The target is an SKP1-like protein from the flowering-plant group Pentapetalae, a member of the adaptor family that recruits F-box proteins to SCF ubiquitin ligases.

Target sequence: MMSTSSSSKKIVLKRRDGETFEIDEITALESQTIKFMIEDECADNVIPVPFTSSTISKIIEYCKKHAELSNKDDNDDDKAVEDLKSFDTEFVKLDIDIIQDILLAANFLNIKKLIDLMYQSIADRLKGKTPEEIREILNIKNDLSPEEEEEARKENAWDFK

The site spans helices and loops toward its C-terminus, where an 87-residue helical minibinder is modelled to sit.

Starting binder sequence: EKKKEKKMIKEAKKWMREAIDSAFDSEDSDDDDDDKDEELIKALVKALIKFREQFRESGNDDKESYKVFQKLLLFFIEGFADFFKKQ

Structure prediction before any mutation:
């Protein structure tokens, strides 16, 4: 069962639904925003994180795992790296709408590693795909007629270079 | 009028340009060509997701906005497909 041998300090967060919850300080330090509040001694009050419980749960899951492996496995680098890679691989198996919700919250909390992971997972899914496959991955219907597509190509010339 | 459509297109192109500029203007281009391609892909994905987010927030009650989204998404998707073909 839960032993309270670790961090003595909890950070209290409040979700969009008004429910509060606690996380360990070490977990909260994955957020640069909360880290600054802790360093400025402004983290004693309830910190609002105005996102849904499902989004917050995914973010806390990520932060707990990364905090644990960063701090404990400095003697077994190959094992720790492999464990973290395996966690990230499974973590990103999410619907694109959920990933977008996580990105909004991760930007709010300034969790750079999570932001990068989310964008990389999307990039990986889109690599090598046809336009039709990309639409399916992004849950986007193509309601343009062939005439509208041709007009759009003329109006929105690709200036990628 | 069509002012809202033009504003949305302008905003989407701004985000795309900023994403591309960020990928090529990271403080110096290191010597790694693979990193440059990955940064460009991430920048384009960031622009795409940001545009998708703004479209979801700006409302689904305007057919002209939805068509603007479709036209710009065609542009992004075909660019992605062409880029990956060169791999």
């Amino acid at each position: 069962m839960m032993s309270t041998s670790s961090s003595s300090k909890k950070i209290v967060l409040k979700r969009r639904d008004g429910e509060t919850f606690e996380i360990d300080e070490i977990t909260a330090l994955e957020s640069q925003t909360i880290k600054f509040m802790i360093e400025d001694e402004c983290a004693d009050n309830v910190i609002p994180v105005p996102f849904t419980s499902s989004t917050i749960s995914k973010i806390i899951e990520y932060c707990k795992k990364h905090a644990e492996l960063s701090n404990k496995d400095d003697n077994d680098d190959d094992k720790a790296v492999e464990d973290l890679k395996s966690f990230d691989t499974e973590f990103v198996k999410l619907d694109i709408d959920i990933i977008q919700d996580i990105l909004l919250a991760a930007n709010f909390l300034n969790i750079k590693k999570l932001i990068d992971l989310m964008y990389q997972s999307i990039a990986d899914r889109l690599k090598g795909k046809t336009p039709e496959e990309i639409r399916e991955i992004l849950n986007i219907k193509n309601d343009l007629s062939p005439e509208e597509e041709e007009e759009a190509r003329k109006e929105n010339a690709w200036d990628f270079k | 009028e069509k002012k809202k459509e033009k504003k949305m297109i302008k905003e989407a192109k701004k985000w795309m340009r900023e994403a591309i500029d960020s990928a090529f203007d990271s403080e110096d281009s290191d010597d790694d060509d693979d990193d440059k391609d990955e940064e460009l892909i991430k920048a384009l994905v960031k622009a795409l997701i940001k545009f998708r987010e703004q479209f979801r927030e700006s409302g689904n009650d305007d057919k002209e906005s939805y068509k603007v989204f479709q036209k710009l998404l065609l542009f992004f998707i075909e660019g992605f497909a062409d880029f990956f073909k060169k791999q």

Binder helix 2 faces target Q100, Y119, Q120, I122 and A123. Helix 3 runs past target P131, I134, the loop around I140 and the helix from E148 to N156, while helix 1 reaches the target's tail. Residues numbered up to 87 here are the binder's, and higher numbers are the target's. All structures and binding effects are model predictions, and experiments might show otherwise.

The first candidate, K13R, leaves predicted affinity about the same. On helix 1, lysine hydrogen-bonds to target N156, whereas arginine only brushes N156 and D159, suggesting that this bond matters little. The starting design remains the current lead.

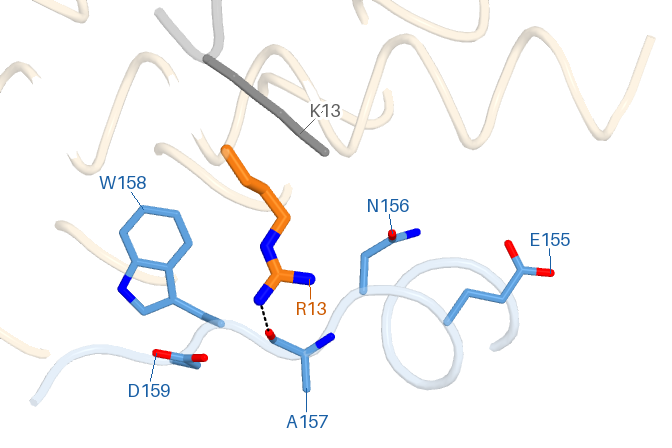
K13R beside target E155 through D159, with the old side chain gray, the new one orange and target residues blue. These views use one predicted model apiece and draw its polar contacts as dashes; the discussion ignores those that don't recur across predictions.

I49F/F80I is predicted to improve binding and becomes the current lead. On helix 2, F49 keeps isoleucine's contacts with target Q100, Y119 and I122 and extends to L103 and L138, so the ring plausibly fills this largely hydrophobic patch better. I80 rests against I134 as F80 did. Binder K42 also gains a salt bridge to D116, while R56 loses one to D101. Neither replacement is tested alone.

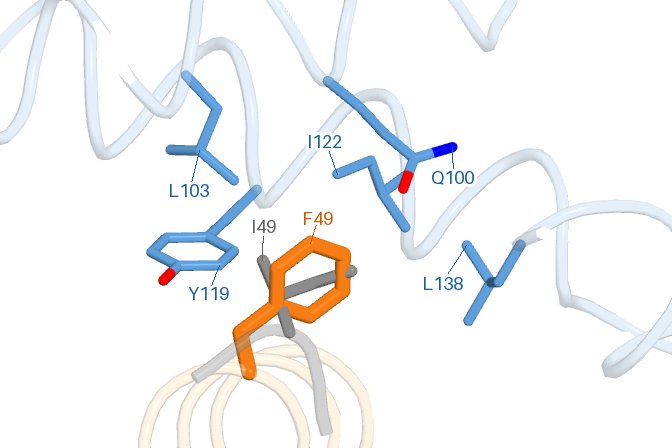
I49F among target Q100, L103, Y119, I122 and L138.

With V45T/L48R/I77A, predicted affinity is far lower, and the candidate is dropped. It cannot be placed reliably, so only the old contacts offer clues: V45 lies against target I122 and A123, L48 grazes L138, and I77 nestles among P131, I134, R135 and I140. Adding a hydroxyl and a charge while removing bulk probably disrupts this mostly nonpolar core.

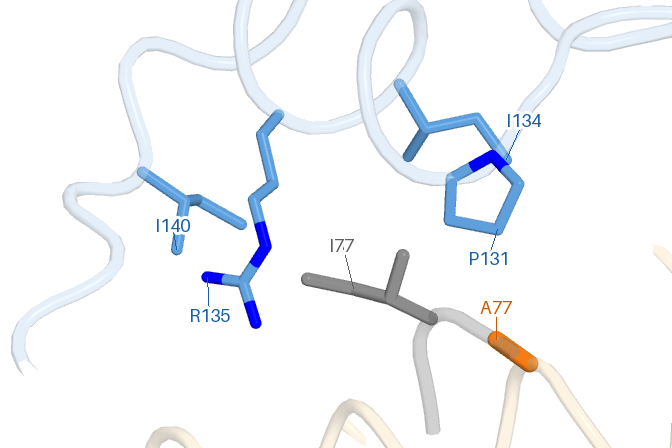
I77A, overlaid on the earlier design's pose, with target P131, I134, R135 and I140.

R52Q/F75Y/F83Y makes little difference to predicted affinity. Q52, like R52, is only loosely in touch with the target. On helix 3, Y75 keeps target N156 and adds packing and a backbone hydrogen bond with W158, and Y83 newly reaches F160. The extra contacts with the tail bring no net gain, and the current lead stays.

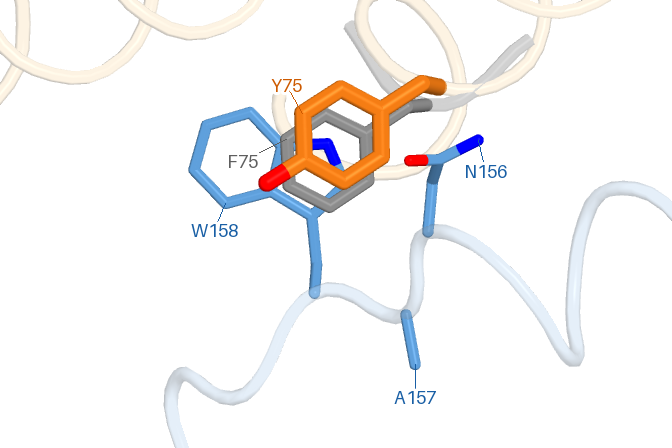
F75Y next to target N156, A157 and W158.

K42G/K67R/F75Y is predicted to impair binding and is set aside. Its placement is uncertain. In the current lead, K42 forms a salt bridge with target D116, hydrogen-bonds to Q120 and leans on Y119, while K67 pairs with E148 and F75 meets N156. Glycine can make none of K42's side-chain contacts and tends to destabilize helices, making it the likeliest cause, though an unproven one.

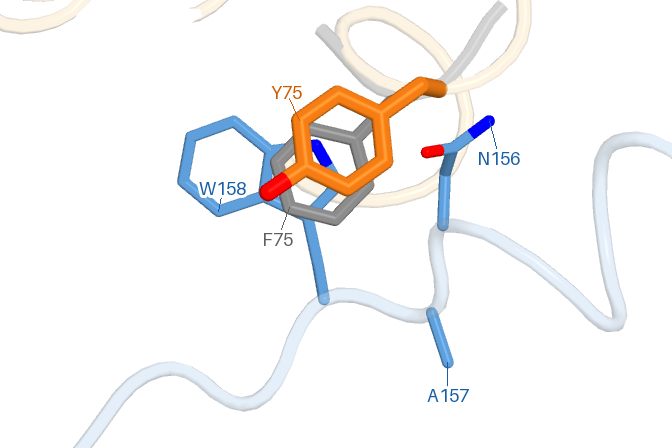
F75Y with target N156, A157 and W158.

Predicted affinity decreases sharply with K42Y/V45Y/K71W, which is also discarded. No dependable arrangement of the complex emerges. Y42 cannot form the salt bridge to target D116, and large rings may not fit where V45 meets I122 and A123 or where K71 lies along L144 and A152.

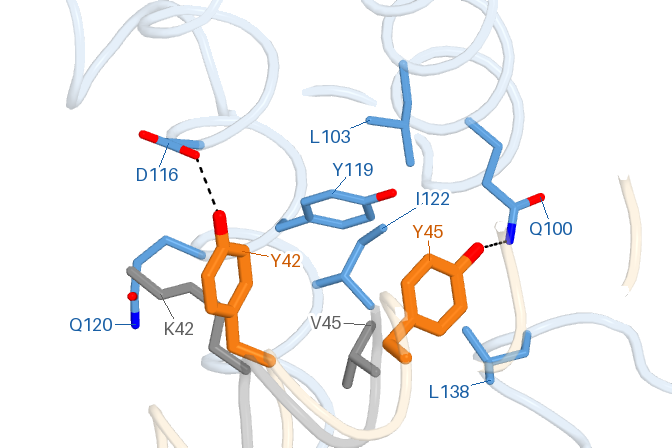
V45Y and K42Y with target Q100, L103, D116, Y119, Q120, I122 and L138.

For I41V/R52Q/L74V, predicted affinity is higher, and all three replacements are carried forward. V41 still contacts target A123, Q52 just reaches I140, and V74 keeps E149 while exchanging L144 for A152. Binder M16 also settles against W158. Smaller side chains may let the helices seat more comfortably, but the contacts single out no cause.

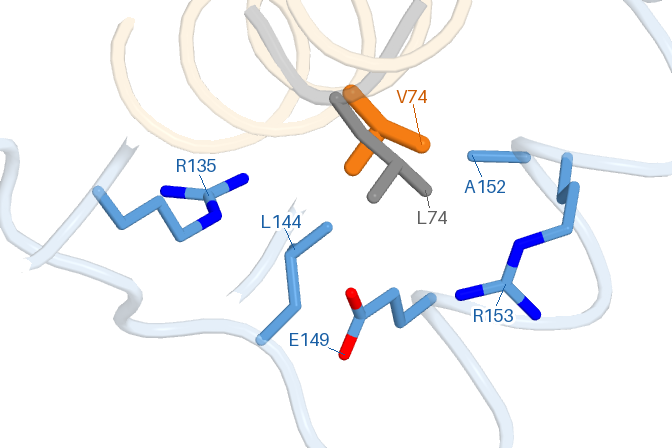
L74V among target R135, L144, E149, A152 and R153.

E38N leaves predicted affinity essentially unchanged, so the current lead stands. Asparagine turns a glancing contact between helix 2 and target Q120 into a hydrogen bond. That gain may be offset elsewhere, as binder V45, F49 and V74 lose contact with A123, L138 and E149, respectively.

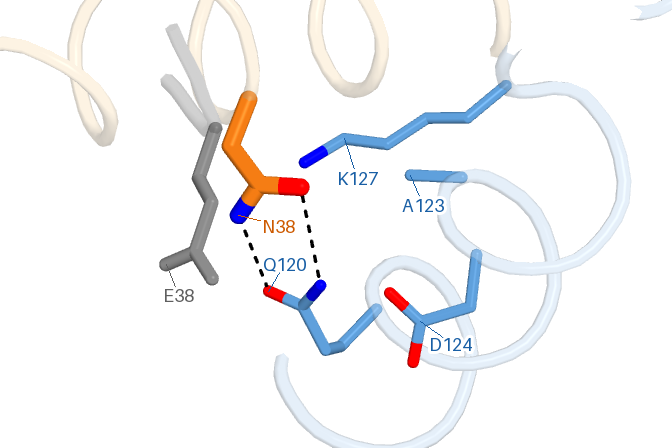
E38N near target Q120, A123, D124 and K127.

Q52F/K71L is predicted to diminish binding and is not kept. F52 sits more fully against target I140 than glutamine does, but L71 holds only L144, where lysine also spans A152. Lysine's length and charge may better suit this acidic stretch of the target, although F52 could also be responsible.

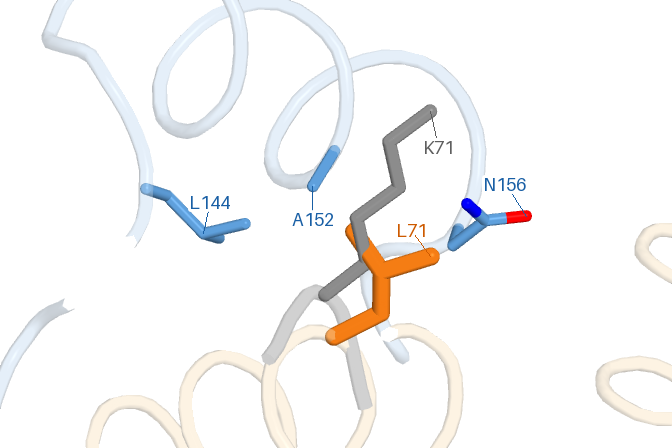
K71L beside target L144, A152 and N156.

Predicted affinity is lower with F49L/F75V, and the current lead keeps both rings. L49 retains only target Y119, giving up Q100, L103, I122 and L138, whereas V75 still meets N156 and W158. The contacts therefore point to position 49, where leucine seems too small to span the patch.

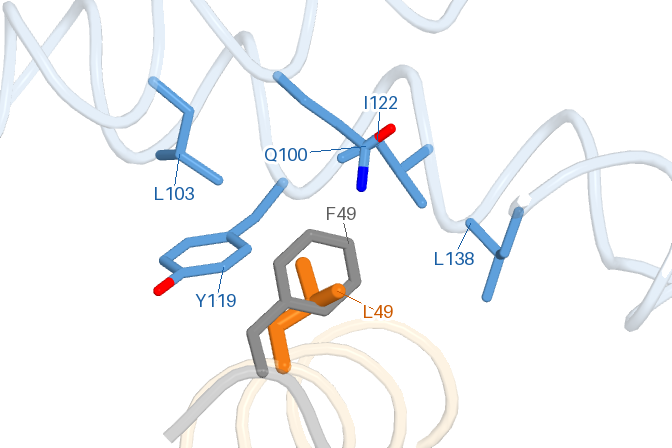
F49L among target Q100, L103, Y119, I122 and L138.

V41L/K46E/F75E is predicted to impair binding severely and goes no further. L41 adds target K127 and E46 stays on Y119, but E75 loses W158. The binder's K42 salt bridge to D116 and I20 contact with F160 also disappear. The glutamates plausibly suit their surroundings poorly, since target D116 near helix 2 and E155 and D159 in the tail are already negative.

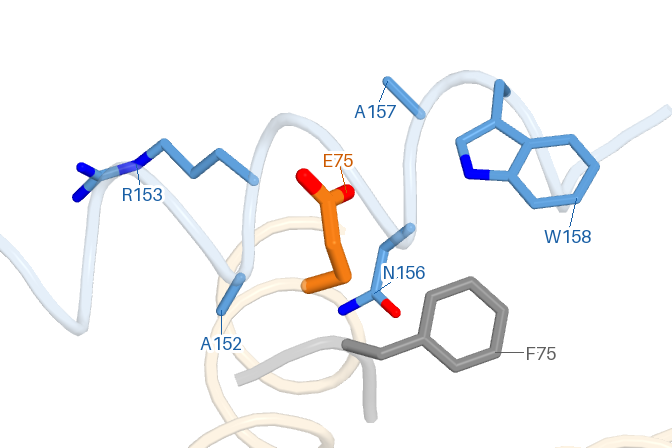
F75E with target A152, R153, N156, A157 and W158.

With I9K/L44F/L48I, predicted affinity holds roughly steady, and nothing is carried forward. On helix 1, K9 forms salt bridges to target E155 and D159, where isoleucine only skims N156. However, F44 loses F160, I48 loosens its contact with I140, and binder M16, I20 and K42 lose W158, F160 and D116, respectively. Gains and losses appear to cancel.

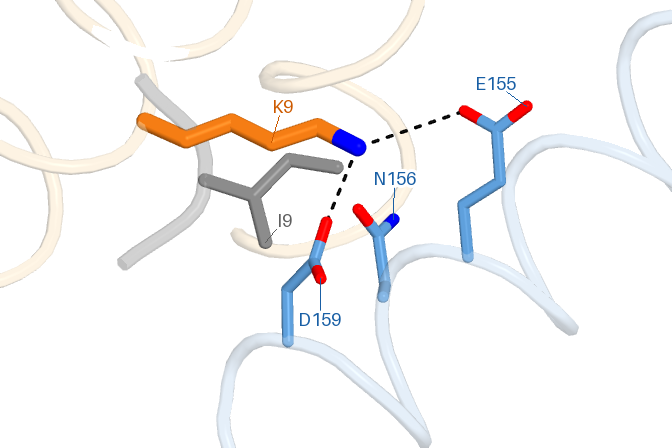
I9K near target E155, N156 and D159.

F75Y alone has no appreciable effect on predicted affinity and is not adopted. Both rings lie against target N156 and W158, and tyrosine adds a backbone hydrogen bond with W158. The position evidently tolerates a hydroxyl, but the bond may only repay the cost of shedding water.

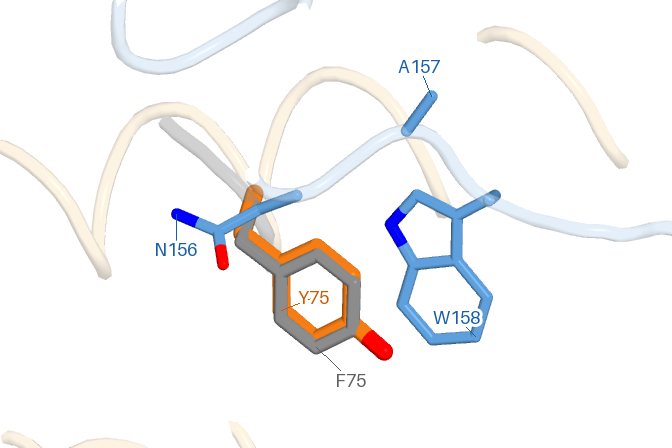
F75Y alongside target N156, A157 and W158.

E38R/K46Y/F49Y lowers predicted affinity, leaving the current lead in place. R38 gains a salt bridge to target D124, Y46 keeps Y119, and Y49 hydrogen-bonds to Q100 but loses L138. These contacts do not readily explain the decline. One possibility is that burying a hydroxyl at position 49 costs more than its bond returns.

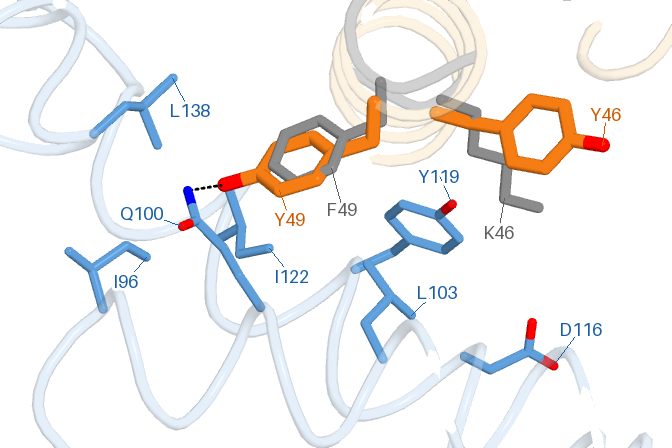
F49Y and K46Y with target I96, Q100, L103, D116, Y119, I122 and L138.

F84A is predicted to boost binding and joins the current lead. Near the end of helix 3, phenylalanine rests on target L126 and K127. With alanine, the binder's backbone hydrogen-bonds to the backbone of G128, and binder Q87 reaches K127, although V45 loses A123. This replacement earns the credit alone, probably because removing the ring lets the helix approach the target loop.

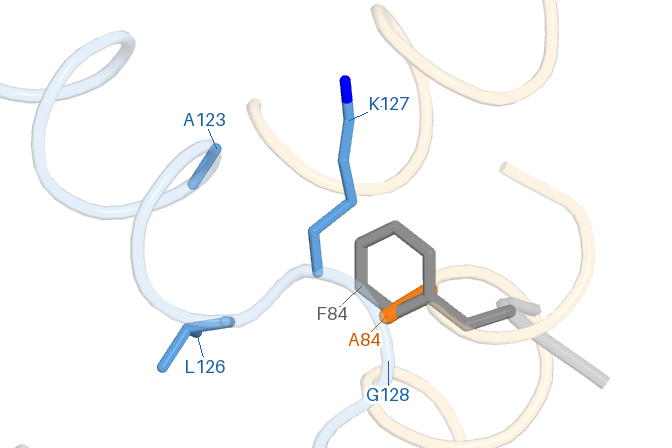
F84A beside target A123, L126, K127 and G128.

For L73F/F75I/I80V, predicted affinity is much lower, and the candidate is rejected. Local contacts do not explain this: F73 engages target R135, L138 and I140 more fully than leucine, I75 adds F160, and V80 adds L126. Elsewhere, binder L44 and L48 lose W158 and I140, and Y66 loses its hydrogen bond to D143, so reshaping helix 3 may disturb the wider fit.

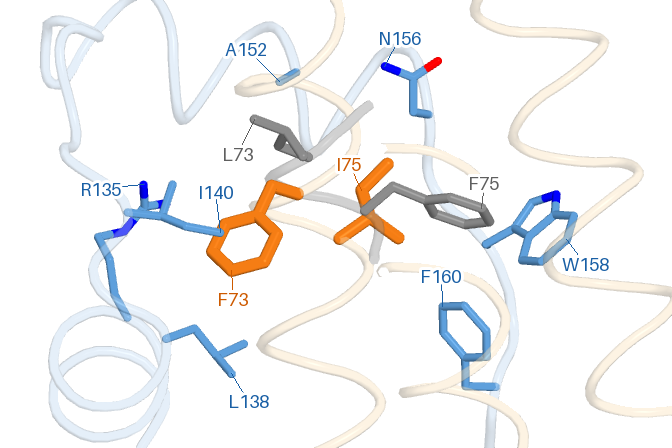
F75I and L73F with target R135, L138, I140, A152, N156, W158 and F160.

Predicted affinity increases with E38N/K46R/E53R, which becomes the current lead. Neither glutamate makes a lasting target contact, whereas N38 hydrogen-bonds to Q120 and R53 lies against L104. R46 keeps lysine's contact with Y119. A more positive helix 2 may complement target D97, D101 and D116. E38N alone is neutral in an earlier background, so the benefit may come from the arginines or from the combination.

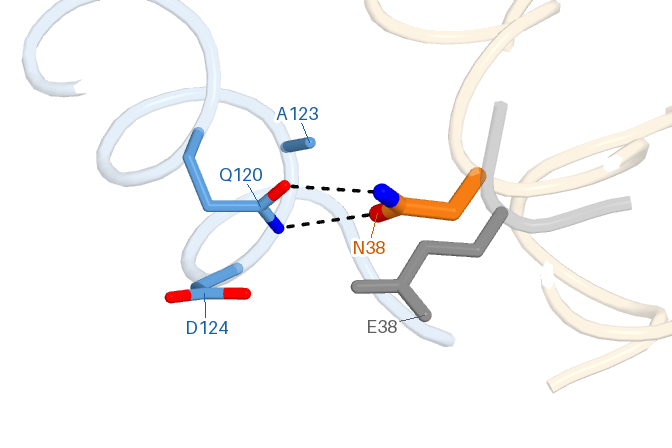
E38N near target Q120, A123 and D124.

This candidate is the best overall, with far higher predicted affinity than the starting design and a confidently modelled interface. It carries E38N/I41V/K46R/I49F/R52Q/E53R/L74V/F80I/F84A.

Final binder sequence: EKKKEKKMIKEAKKWMREAIDSAFDSEDSDDDDDDKDNELVKALVRALFKFQRQFRESGNDDKESYKVFQKLLVFFIEGIADFAKKQ

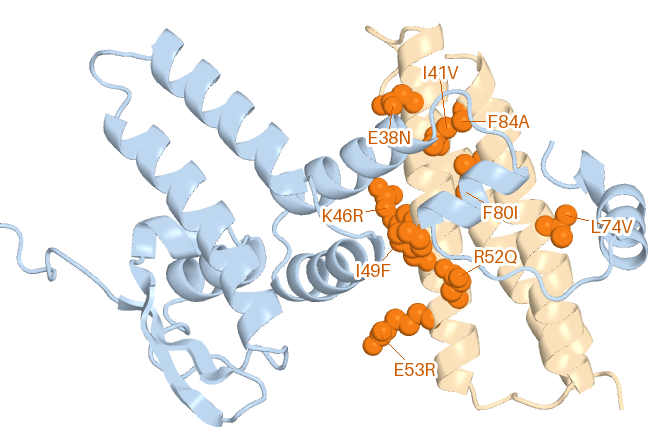
The final complex, with the target pale blue, the binder pale orange and side chains that differ from the start as orange spheres.

Against this target, the predictions favor a closely fitted nonpolar core on binder helices 2 and 3: phenylalanine at 49 against target L103, Y119 and I122, compact valines at 41, 45 and 74, and isoleucine at 77 against P131, I134 and I140. Position 75 does best with phenylalanine or tyrosine beside N156. Around that core, they favor lysine at 42 for D116 and Q120, lysine at 71 along L144 and A152, and long positive side chains at 46 and 53. The final design also retains salt bridges from binder K67 to E148 and E78 to R153, and hydrogen bonds from Y66 and Q70 to the loop around D143.

Alanine at 84 is the only isolated gain, so the other preferences are inferences from grouped replacements. Those argue against glycine at 42, polar or bulky residues at 45, leucine or tyrosine at 49, glutamate at 46 or 75, and truncation at 77. Extra hydrogen bonds or packing, especially at the target's tail, do not reliably raise predicted affinity.